Ranking minibinder variants against a serine aminopeptidase S33 domain-containing protein

A phenylalanine at the end of a short helix marks this site on the target, a serine aminopeptidase S33 domain-containing protein. Its ring belongs to a cluster of aromatic side chains, and glutamates lie nearby, so a binder meets both oily and charged surface.

The target sequence, which may be one domain of the protein: MMERVRFKNSRNLNLVGHLYPSTSESIIIMCHGFMSNKHSKGRFERLATAFNESGYSALLFDFSGCGESDDDILTVEKEVDDLKSAIQFVKSKGYKKIALYGHSLGTVICLKNYTPEIITMVLSGAGTDSIKYNWYEFFTKEQMQELEEKGYLTEYTPQEVRKKIVIDKRILKDFELINQKELLKDVNCPVLIIHGNNDEEEKLLYERSKAAMALLSNDSKLEVIDGANHSFLEHFDIVVKLTTEWFTNHLC

The starting design, a minibinder of 64 residues: SKEEQLKKLIENLTYLKDEFEKAMKYASEEDKEKIKESYKARLERVYRKYREGTLKAPNWDFDY

Folding the sequences together gives this model.
Amino acid sequence: MMERVRFKNSRNLNLVGHLYPSTSESIIIMCHGFMSNKHSKGRFERLATAFNESGYSALLFDFSGCGESDDDILTVEKEVDDLKSAIQFVKSKGYKKIALYGHSLGTVICLKNYTPEIITMVLSGAGTDSIKYNWYEFFTKEQMQELEEKGYLTEYTPQEVRKKIVIDKRILKDFELINQKELLKDVNCPVLIIHGNNDEEEKLLYERSKAAMALLSNDSKLEVIDGANHSFLEHFDIVVKLTTEWFTNHLC
Amino acid sequence: SKEEQLKKLIENLTYLKDEFEKAMKYASEEDKEKIKESYKARLERVYRKYREGTLKAPNWDFDY
């Protein structure tokens, strides 16, 4: 049932997606996290399958510079444009009811793309305010030297479809520059936020999202999955259940 | 605790080995040396943080 699709962003780059068509005019567009791809370690296929079983279409797509999409240097601004282009693509296919799902950095991209036509969102491992990461814990000394000298760093994680990902210094800064009030001020749809509590980063993200709830609609909800870390991999059945139930109630 | 650090060590070593094997499977000859260098550097960091008692779970944060 899955269809491989291609569509252009505003920068004339081809984005590649997997469309899971179903029986309704409703579609969920799914935004992957930082340095990831449309499969999201298989999590996104599991969600798309569950959405299809509930009668909703799903679009998984690779942001520019990721997965099978055309190459580019990663910035938040470019990913915001990519999602805007994905939204226009599904509208051109005749979908009238649009919801978003995001994970990790993908949640920030979802929130930055809110317009009144977005009916609802589900955001796992959500970024809702600034976080200061120690990037030396995530990248090698050689990568950090590249970043300092060139303004970008290269992640060599070759897959069948992509040999490397190039990360602009600005995307690393953007994690620290998120302003909760500005991020959320126009978001008026119901939002489900899902966090775990089994690592220090996820606990910090949770505390940020607790504060965010005052800025979101009264119908919005924050769920905590006991024992889950930021990946949710060992608890993903719960993510699927919560997400599917939410969309059933709000995307009708 | 020492038990939690050992668990994180095993998780990190498993993660790095799996990612290294995948990367080497698809790597061009030009890229293989960079991948080996990255793997060695990441292993060294993992063992150092384990000895310091500051090792975190594998980098699930960035949805690789």
């Amino acid at each position: 049932m899955m269809e491989r699709v291609r569509f252009k962003n505003s920068r004339n780059l081809n984005l590649v997606g997997h469309l899971y068509p179903s029986t309704s005019e409703s579609i969920i567009i799914m935004c992957h996290g930082f340095m990831s791809n449309k499969h999201s370690k298989g999590r996104f296929e599991r969600l798309a399958t569950a959405f299809n079983e509930s009668g909703y279409s799903a679009l998984l797509f690779d942001f520019s510079g990721c997965g099978e999409s055309d190459d580019d240097i990663l910035t938040v601004e470019k990913e915001v444009d990519d999602l805007k282009s994905a939204i226009q693509f599904v509208k051109s296919k005749g979908y009238k009811k649009i919801a978003l799902y995001g994970h990790s950095l993908g949640t920030v991209i979802c929130l930055k793309n809110y317009t009144p036509e977005i009916i609802t969102m589900v955001l796992s491992g959500a970024g809702t305010d600034s976080i200061k990461y120690n990037w030396y814990e995530f990248f090698t000394k050689e990568q950090m030297q590249e970043l300092e000298e060139k303004g970008y760093l290269t992640e060599y994680t070759p897959q069948e479809v992509r040999k490397k990902i190039v990360i602009d210094k600005r995307i690393l800064k953007d994690f620290e520059l998120i302003n909760q009030k500005e991020l959320l001020k126009d978001v008026n749809c119901p939002v489900l936020i899902i966090h775990g509590n089994n690592d220090e980063e996820e606990k910090l993200l949770y505390e940020r999202s607790k504060a965010a709830m005052a800025l979101l609609s009264n119908d919005s909800k924050l769920e905590v999955i006991d024992g889950a870390n930021h990946s949710f991999l060992e608890h993903f059945d719960i993510v699927v259940k919560l997400t599917t139930e939410w969309f059933t109630n709000h995307l009708c | 605790s020492k038990e939690e650090q050992l668990k994180k060590l095993i998780e990190n070593l498993t993660y790095l080995k799996d990612e290294f094997e995948k990367a080497m499977k698809y790597a061009s000859e030009e890229d293989k040396e960079k991948i080996k260098e990255s793997y060695k550097a990441r292993l060294e960091r993992v063992y150092r943080k384990y000895r310091e008692g500051t090792l975190k779970a594998p980098n699930w944060d960035f949805d690789y």

That phenylalanine is target F138. At the start, R42 and R45 reach it from the binder's second helix, and F62 from the binder's C-terminal loop, or tail. The binder's first helix lies against the target loop from P158 to E160. Each round makes one or more substitutions in the working design, meaning the best so far, and is compared with it. All structures and outcomes here are computed, with each verdict resting on an interface score from a structure prediction model and none on an experiment.

Round 1. K49->R, in the binder's second helix, is inferior by the score. The lysine forms a salt bridge with target E137, whereas the arginine variant cannot be placed on the target with confidence. Arginine keeps the positive charge but carries it on a longer side chain with a broad, flat tip. That shape may fit less well, although there is no reliable structure to confirm it. The lysine stays.

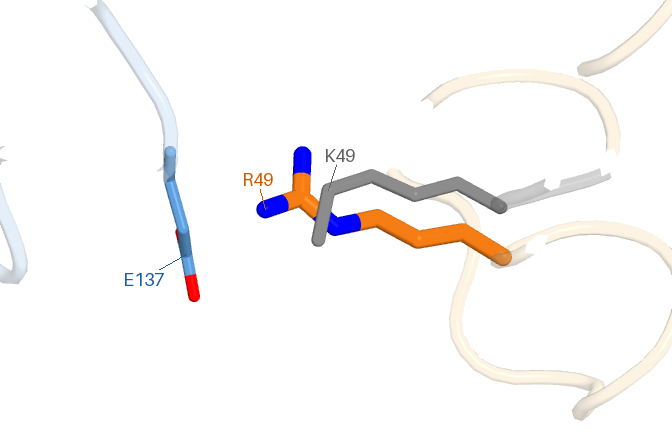
Binder K49->R beside target E137, with the old side chain in gray, the new one in orange and the target in blue. Dashes in these pictures mark polar contacts in a single prediction; the text counts only contacts that most of the models share.

Round 2. Y26->N in the first helix and W60->A in the tail together give an inferior score. Binder Y26 rests against target Q159 and E160, and binder W60 against target K41, S231 and L233. With both rings gone, the model finds no dependable arrangement for the complex. Lost packing at two separate patches is a plausible cause, but neither substitution can be blamed individually. Both are dropped.

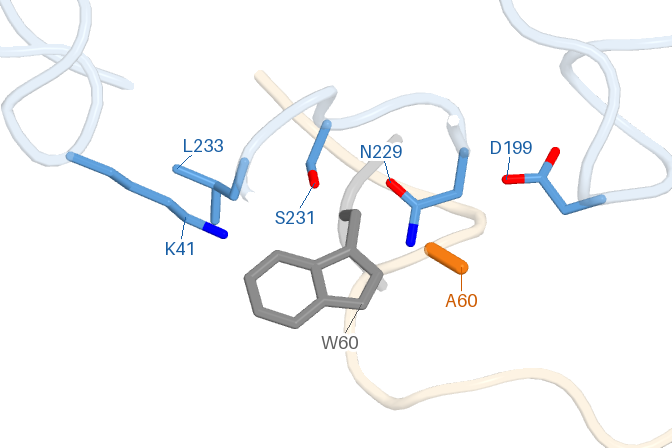
Binder W60->A among target K41, D199, N229, S231 and L233.

Round 3. The tail substitution K56->G also scores as inferior. This lysine has no consistent partner on the target, yet the variant's placement becomes uncertain, so contacts do not explain the result. Glycine allows a backbone many more conformations and might leave the tail too loose. The starting sequence remains the working design.

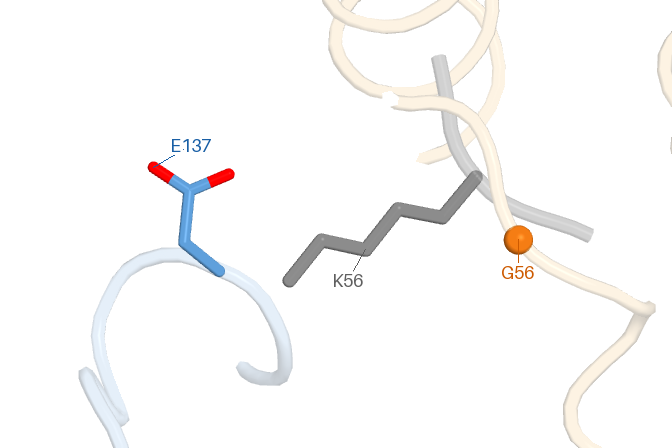
Binder K56->G, shown with target E137.

Round 4. D63->N, near the tip of the tail, leaves the score about level. The aspartate forms a salt bridge with target R43, hydrogen bonds to S36, S40 and the backbone of G33, and touches H103. The neutral asparagine holds no lasting contact with the target. Losing so much at no clear cost suggests that this polar network gives little net benefit in the starting pose. The substitution is not kept.

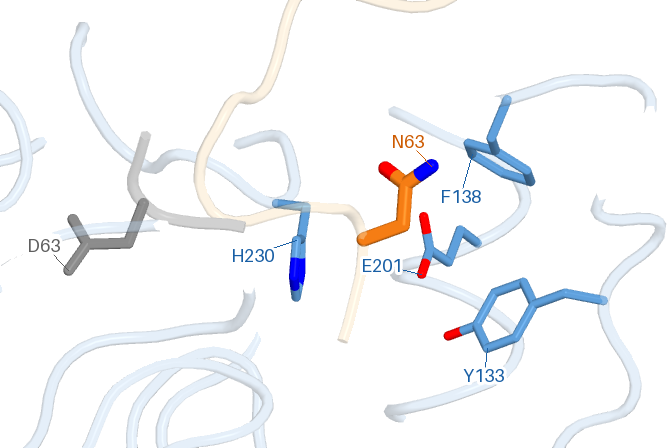
Binder D63->N near target Y133, F138, E201 and H230, with the old binder laid onto the new pose.

Round 5. At the same position, D63->L is superior by the score. The binder shifts its pose, and the leucine trades the aspartate's polar partners for the rings of target F34, W135 and F138. Meanwhile, binder D61 takes over the salt bridge with target R43. The likely benefit is that a hydrophobic side chain covers the aromatic cluster while the target's arginine still has an acidic partner. L63 enters the working design.

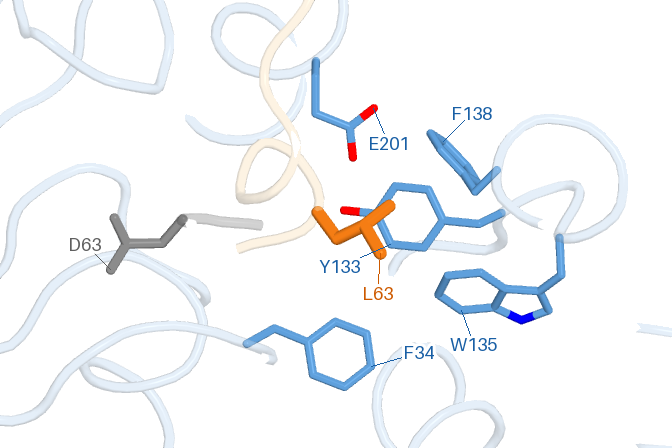
Binder D63->L with target F34, Y133, W135 and F138, the old binder being superimposed on the new pose.

Round 6. With N59->M in the tail, the score is essentially unchanged. The asparagine only grazes target H230 and S231. The methionine settles against target F138, but binder F62 loses its own contact with that ring. One hydrophobic contact appears to replace another, and the working design keeps N59.

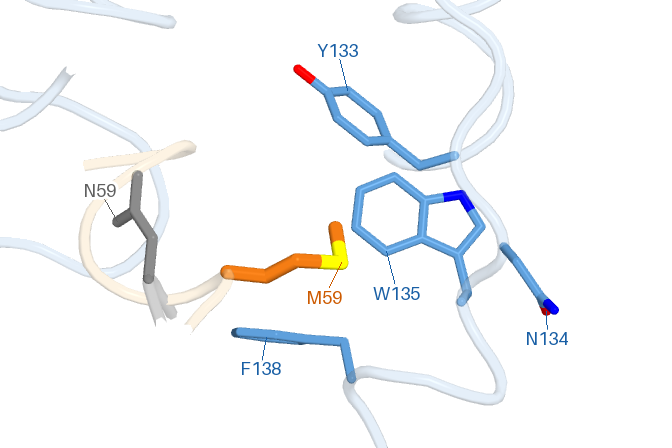
Binder N59->M near target Y133, N134, W135 and F138, with the old binder overlaid on the new pose.

Round 7. L63->Y scores on a par with the working design. Where leucine contacts target F34, W135 and F138, tyrosine lies against M35 and F138 and hydrogen bonds to the F138 backbone. Binder K34 also gains a hydrogen bond to target Y156. The new polar contacts may simply offset the reduced coverage of the aromatic cluster. L63 stays.

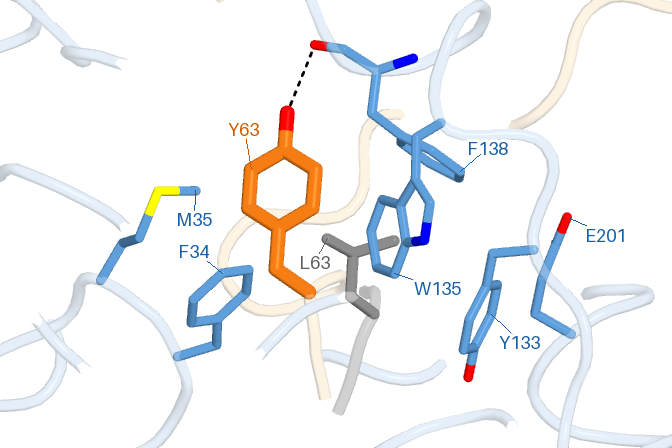
Binder L63->Y among target F34, M35, W135 and F138.

Round 8. Combining R42->N in the second helix with Y64->S at the C-terminus is inferior by the score. Binder R42 forms a salt bridge with target E155, hydrogen bonds to Q143 and the F138 backbone, and touches T140. Binder Y64 sits against target V108, G127 and F175. No trustworthy pose emerges for the variant. Asparagine lacks arginine's reach and charge, and serine lacks tyrosine's broad surface, so either loss could be responsible. Neither substitution is carried forward.

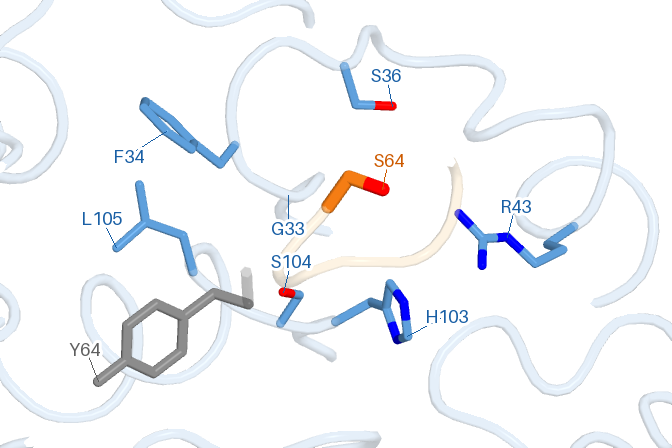
Binder Y64->S near target F34, R43, H103 and S104, with the variant laid onto the earlier design's pose.

Round 9. E37->R, in the second helix, is superior by a large margin. The binder's glutamate sits close to target E142, putting two negative charges side by side. Arginine forms a salt bridge with that same residue. Removing a repulsion and adding an attraction in one step probably accounts for the size of the gain, which is a good reason to check any interface for neighbouring like charges. R37 joins the working design.

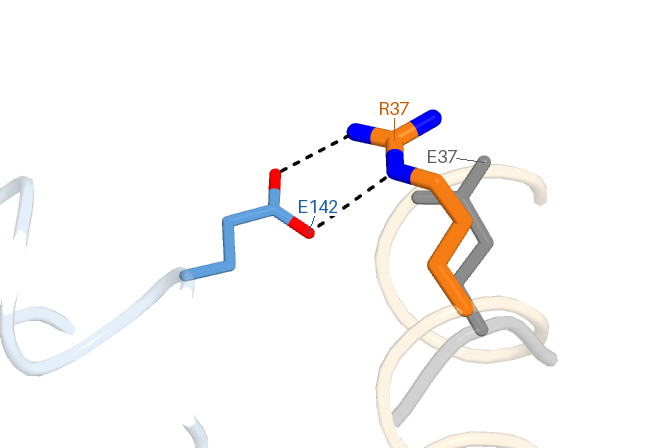
Binder E37->R beside target E142.

Round 10. W60->T makes no clear difference to the score. In the current pose the tryptophan has no persistent target contact, and the threonine that replaces it hydrogen bonds to target K41 through its backbone. The large ring therefore seems dispensable in this arrangement. With nothing clearly gained, the working design retains W60.

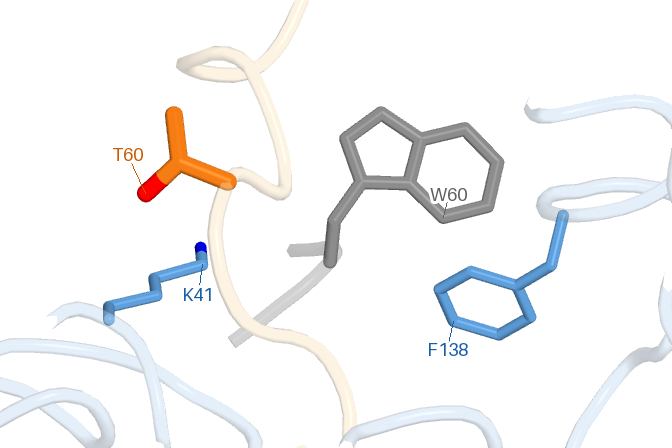
Binder W60->T, shown with target K41 and F138.

Round 11. D61->L and L63->D, which exchange two tail residues, are together superior by the score. Beforehand, binder D61 contacts target K41 and S231, while binder L63 covers target F34, M35, W135 and F138. The pose then shifts, and the new L61 nestles among target F34, Y133, W135, F138 and F175. The restored D63 keeps that position's backbone hydrogen bond with target F34, adds one to S36 and forms a salt bridge with R43. Farther away, binder D31 engages target Y156 and K164, and binder W60 meets target N229, although binder F62 leaves target Y133. This order of leucine and aspartate seems to match the aromatic cluster and its basic neighbour better. The credit belongs to the pair, and both are kept.

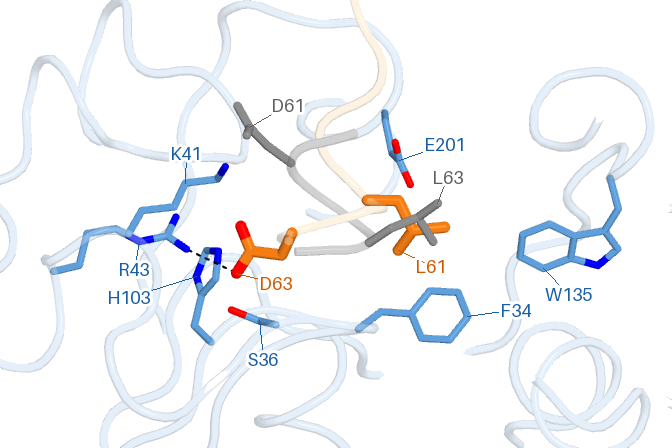
Binder D61->L and L63->D with target F34, S36, K41, R43 and W135, the old binder being laid onto the new pose.

Round 12. S28->D, in the loop between the helices, and S38->N, in the second helix, yield a superior score. Binder S28 has no regular partner, but the aspartate forms a salt bridge with target K163. Binder S38 only brushes target T140, whereas the longer asparagine rests against it. The backbone of binder A57 gains a hydrogen bond to target E200, while binder D31 loses its bond to target Y156 and binder W60 leaves target L233. Added charge pairing and a closer fit could both contribute, and the two substitutions go forward together.

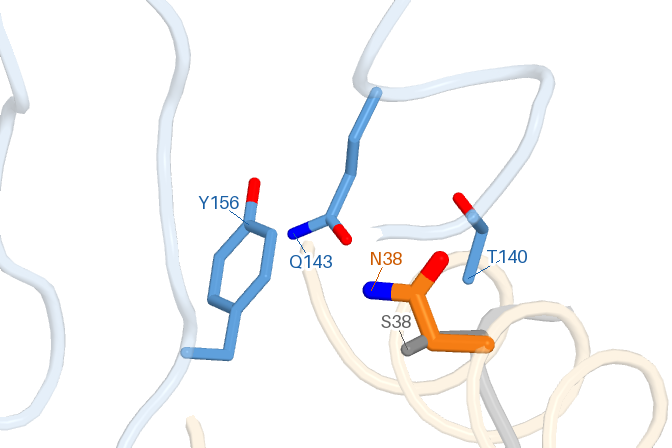
Binder S38->N among target T140, Q143 and Y156.

Round 13. The variant with D28->A and R42->V is inferior by the score. Alanine gives up the salt bridge with target K163. Valine, short and uncharged, loses the arginine's links to target E155 and Q143 and hardly reaches T140. Binder D31 regains its hydrogen bond to target Y156, evidently without making up the difference. The lost charge pairs are the likely cause, though their shares cannot be separated. D28 and R42 remain.

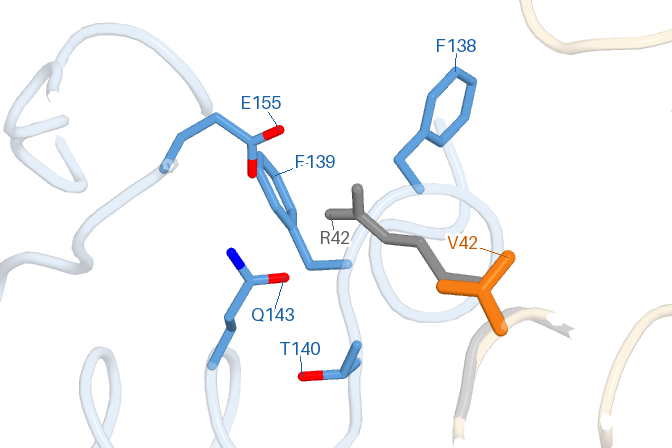
Binder R42->V with target F138, T140, Q143 and E155.

Round 14. A23->T and Y26->N, both in the first helix, roughly tie with the working design. Binder A23 is only lightly in touch with target T157 and P158, and threonine makes fuller contact with Y156 and T157. At binder position 26, packing along target P158, Q159 and E160 gives way to hydrogen bonds with the backbone of T157 and Q159. This target loop seems to accept either kind of partner, although opposing effects of the two substitutions could also cancel. Neither is adopted.

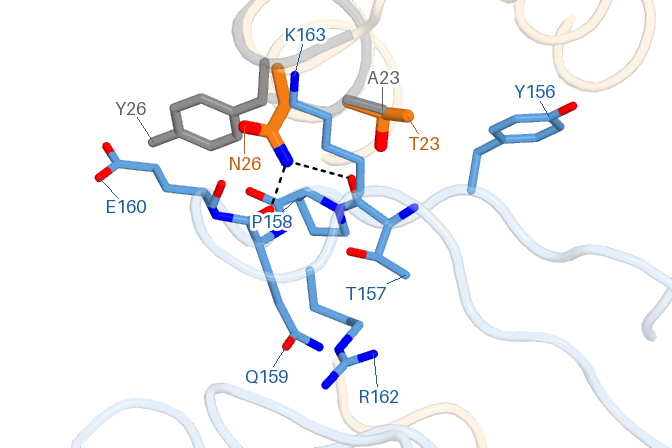
Binder A23->T and Y26->N along target Y156, T157, P158, Q159 and E160.

Round 15. The score holds about steady with W60->I. The tryptophan now lies against target N229, H230 and S231, and isoleucine preserves the contacts with N229 and H230. Binder K8 and A57 both lose their links to target E200, which suggests that neither those links nor the full ring contributes much. The working design is unchanged.

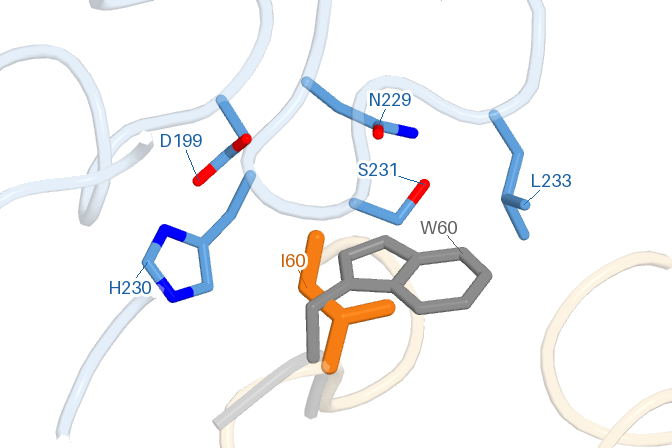
Binder W60->I beside target N229, H230 and S231.

Round 16. Y26->R is neither clearly superior nor inferior by the score. The tyrosine's packing along target P158 to E160 disappears, and the arginine merely skims E160 and K163. Binder K25 gains a salt bridge with target E160, and the backbones of binder K22 and K25 bond to target K163. In exchange, binder D28 loses target K163, and binder K8 and K56 lose target E200. These changes appear to balance, and Y26 stays.

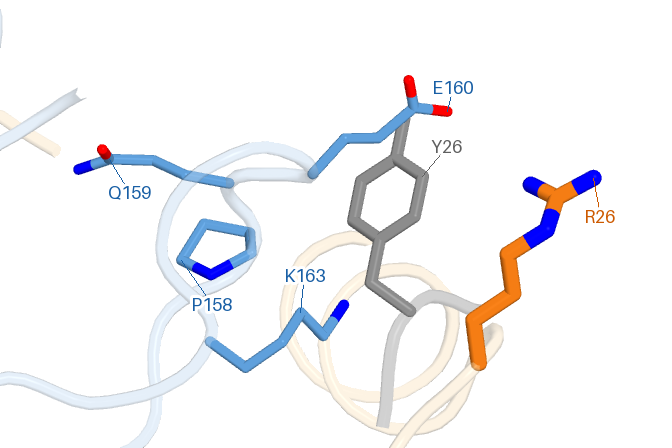
Binder Y26->R with target P158, Q159, E160 and K163.

Round 17. E19->V in the first helix, paired with W60->T, is superior by the score. Valine contacts target P158 just as the glutamate does, while threonine keeps only target H230 from among the tryptophan's partners. Binder D31 gains a hydrogen bond to target Y156, binder R42 gains one to the backbone of target F138, and binder F62 meets target E155. Binder K8, K56 and A57 all let go of target E200. A nonpolar side chain plausibly suits the proline ring better than a charged one. However, W60->T was tested alone only in an earlier pose, so valine cannot take sole credit. Both are kept.

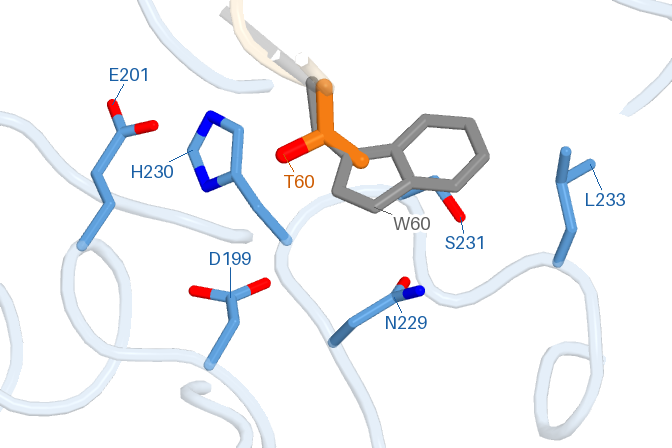
Binder W60->T near target N229, H230, S231 and L233.

The design from round 17 is the best overall: SKEEQLKKLIENLTYLKDVFEKAMKYADEEDKEKIKRNYKARLERVYRKYREGTLKAPNTLFDY

It differs from the start by E19->V, S28->D, E37->R, S38->N, W60->T and D61->L, with position 63 back at aspartate. It is far superior to the start by the score, and its interface is predicted with confidence.

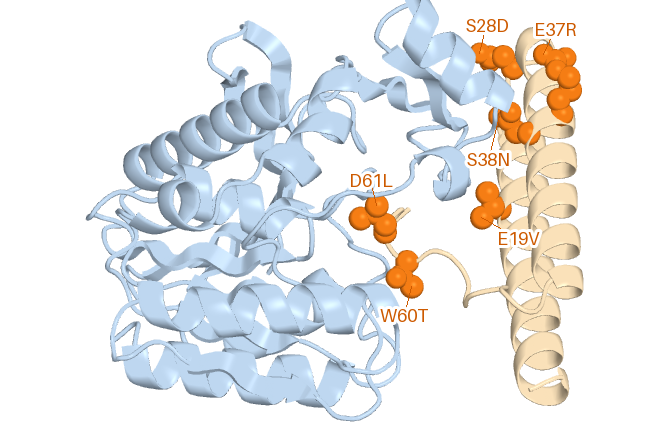
The whole final complex, with the target in pale blue, the binder in pale orange and the side chains that differ from the start as orange spheres.

For this target, the predictions favor a tail that combines hydrophobic packing with a well-placed acid. Binder L61 and F62 cover the aromatic cluster around target F34 and F138, while binder D63 pairs with target K41 and R43. Along the second helix they favor positive side chains facing the target's glutamates: R37 opposite E142, R42 opposite E155 and K49 opposite E137. Binder R45 adds hydrogen bonds to the target backbone, and the neutral amide of binder N38 meets target T140. Acids at binder positions 28 and 31 complement target K163 and K164, and binder V19 and Y26 supply packing around target P158.

The predictions argue against an acid at binder position 37 and, at least in the starting design, against arginine at 49 or glycine at 56. Both variants that shorten R42 are inferior, though each carries a second substitution. Binder positions 26, 59 and 60 are more tolerant, but replacing the rings at 26 and 60 together with small side chains is disfavored in the starting design. Of the single substitutions, the one with the largest predicted benefit places a positive charge opposite target E142.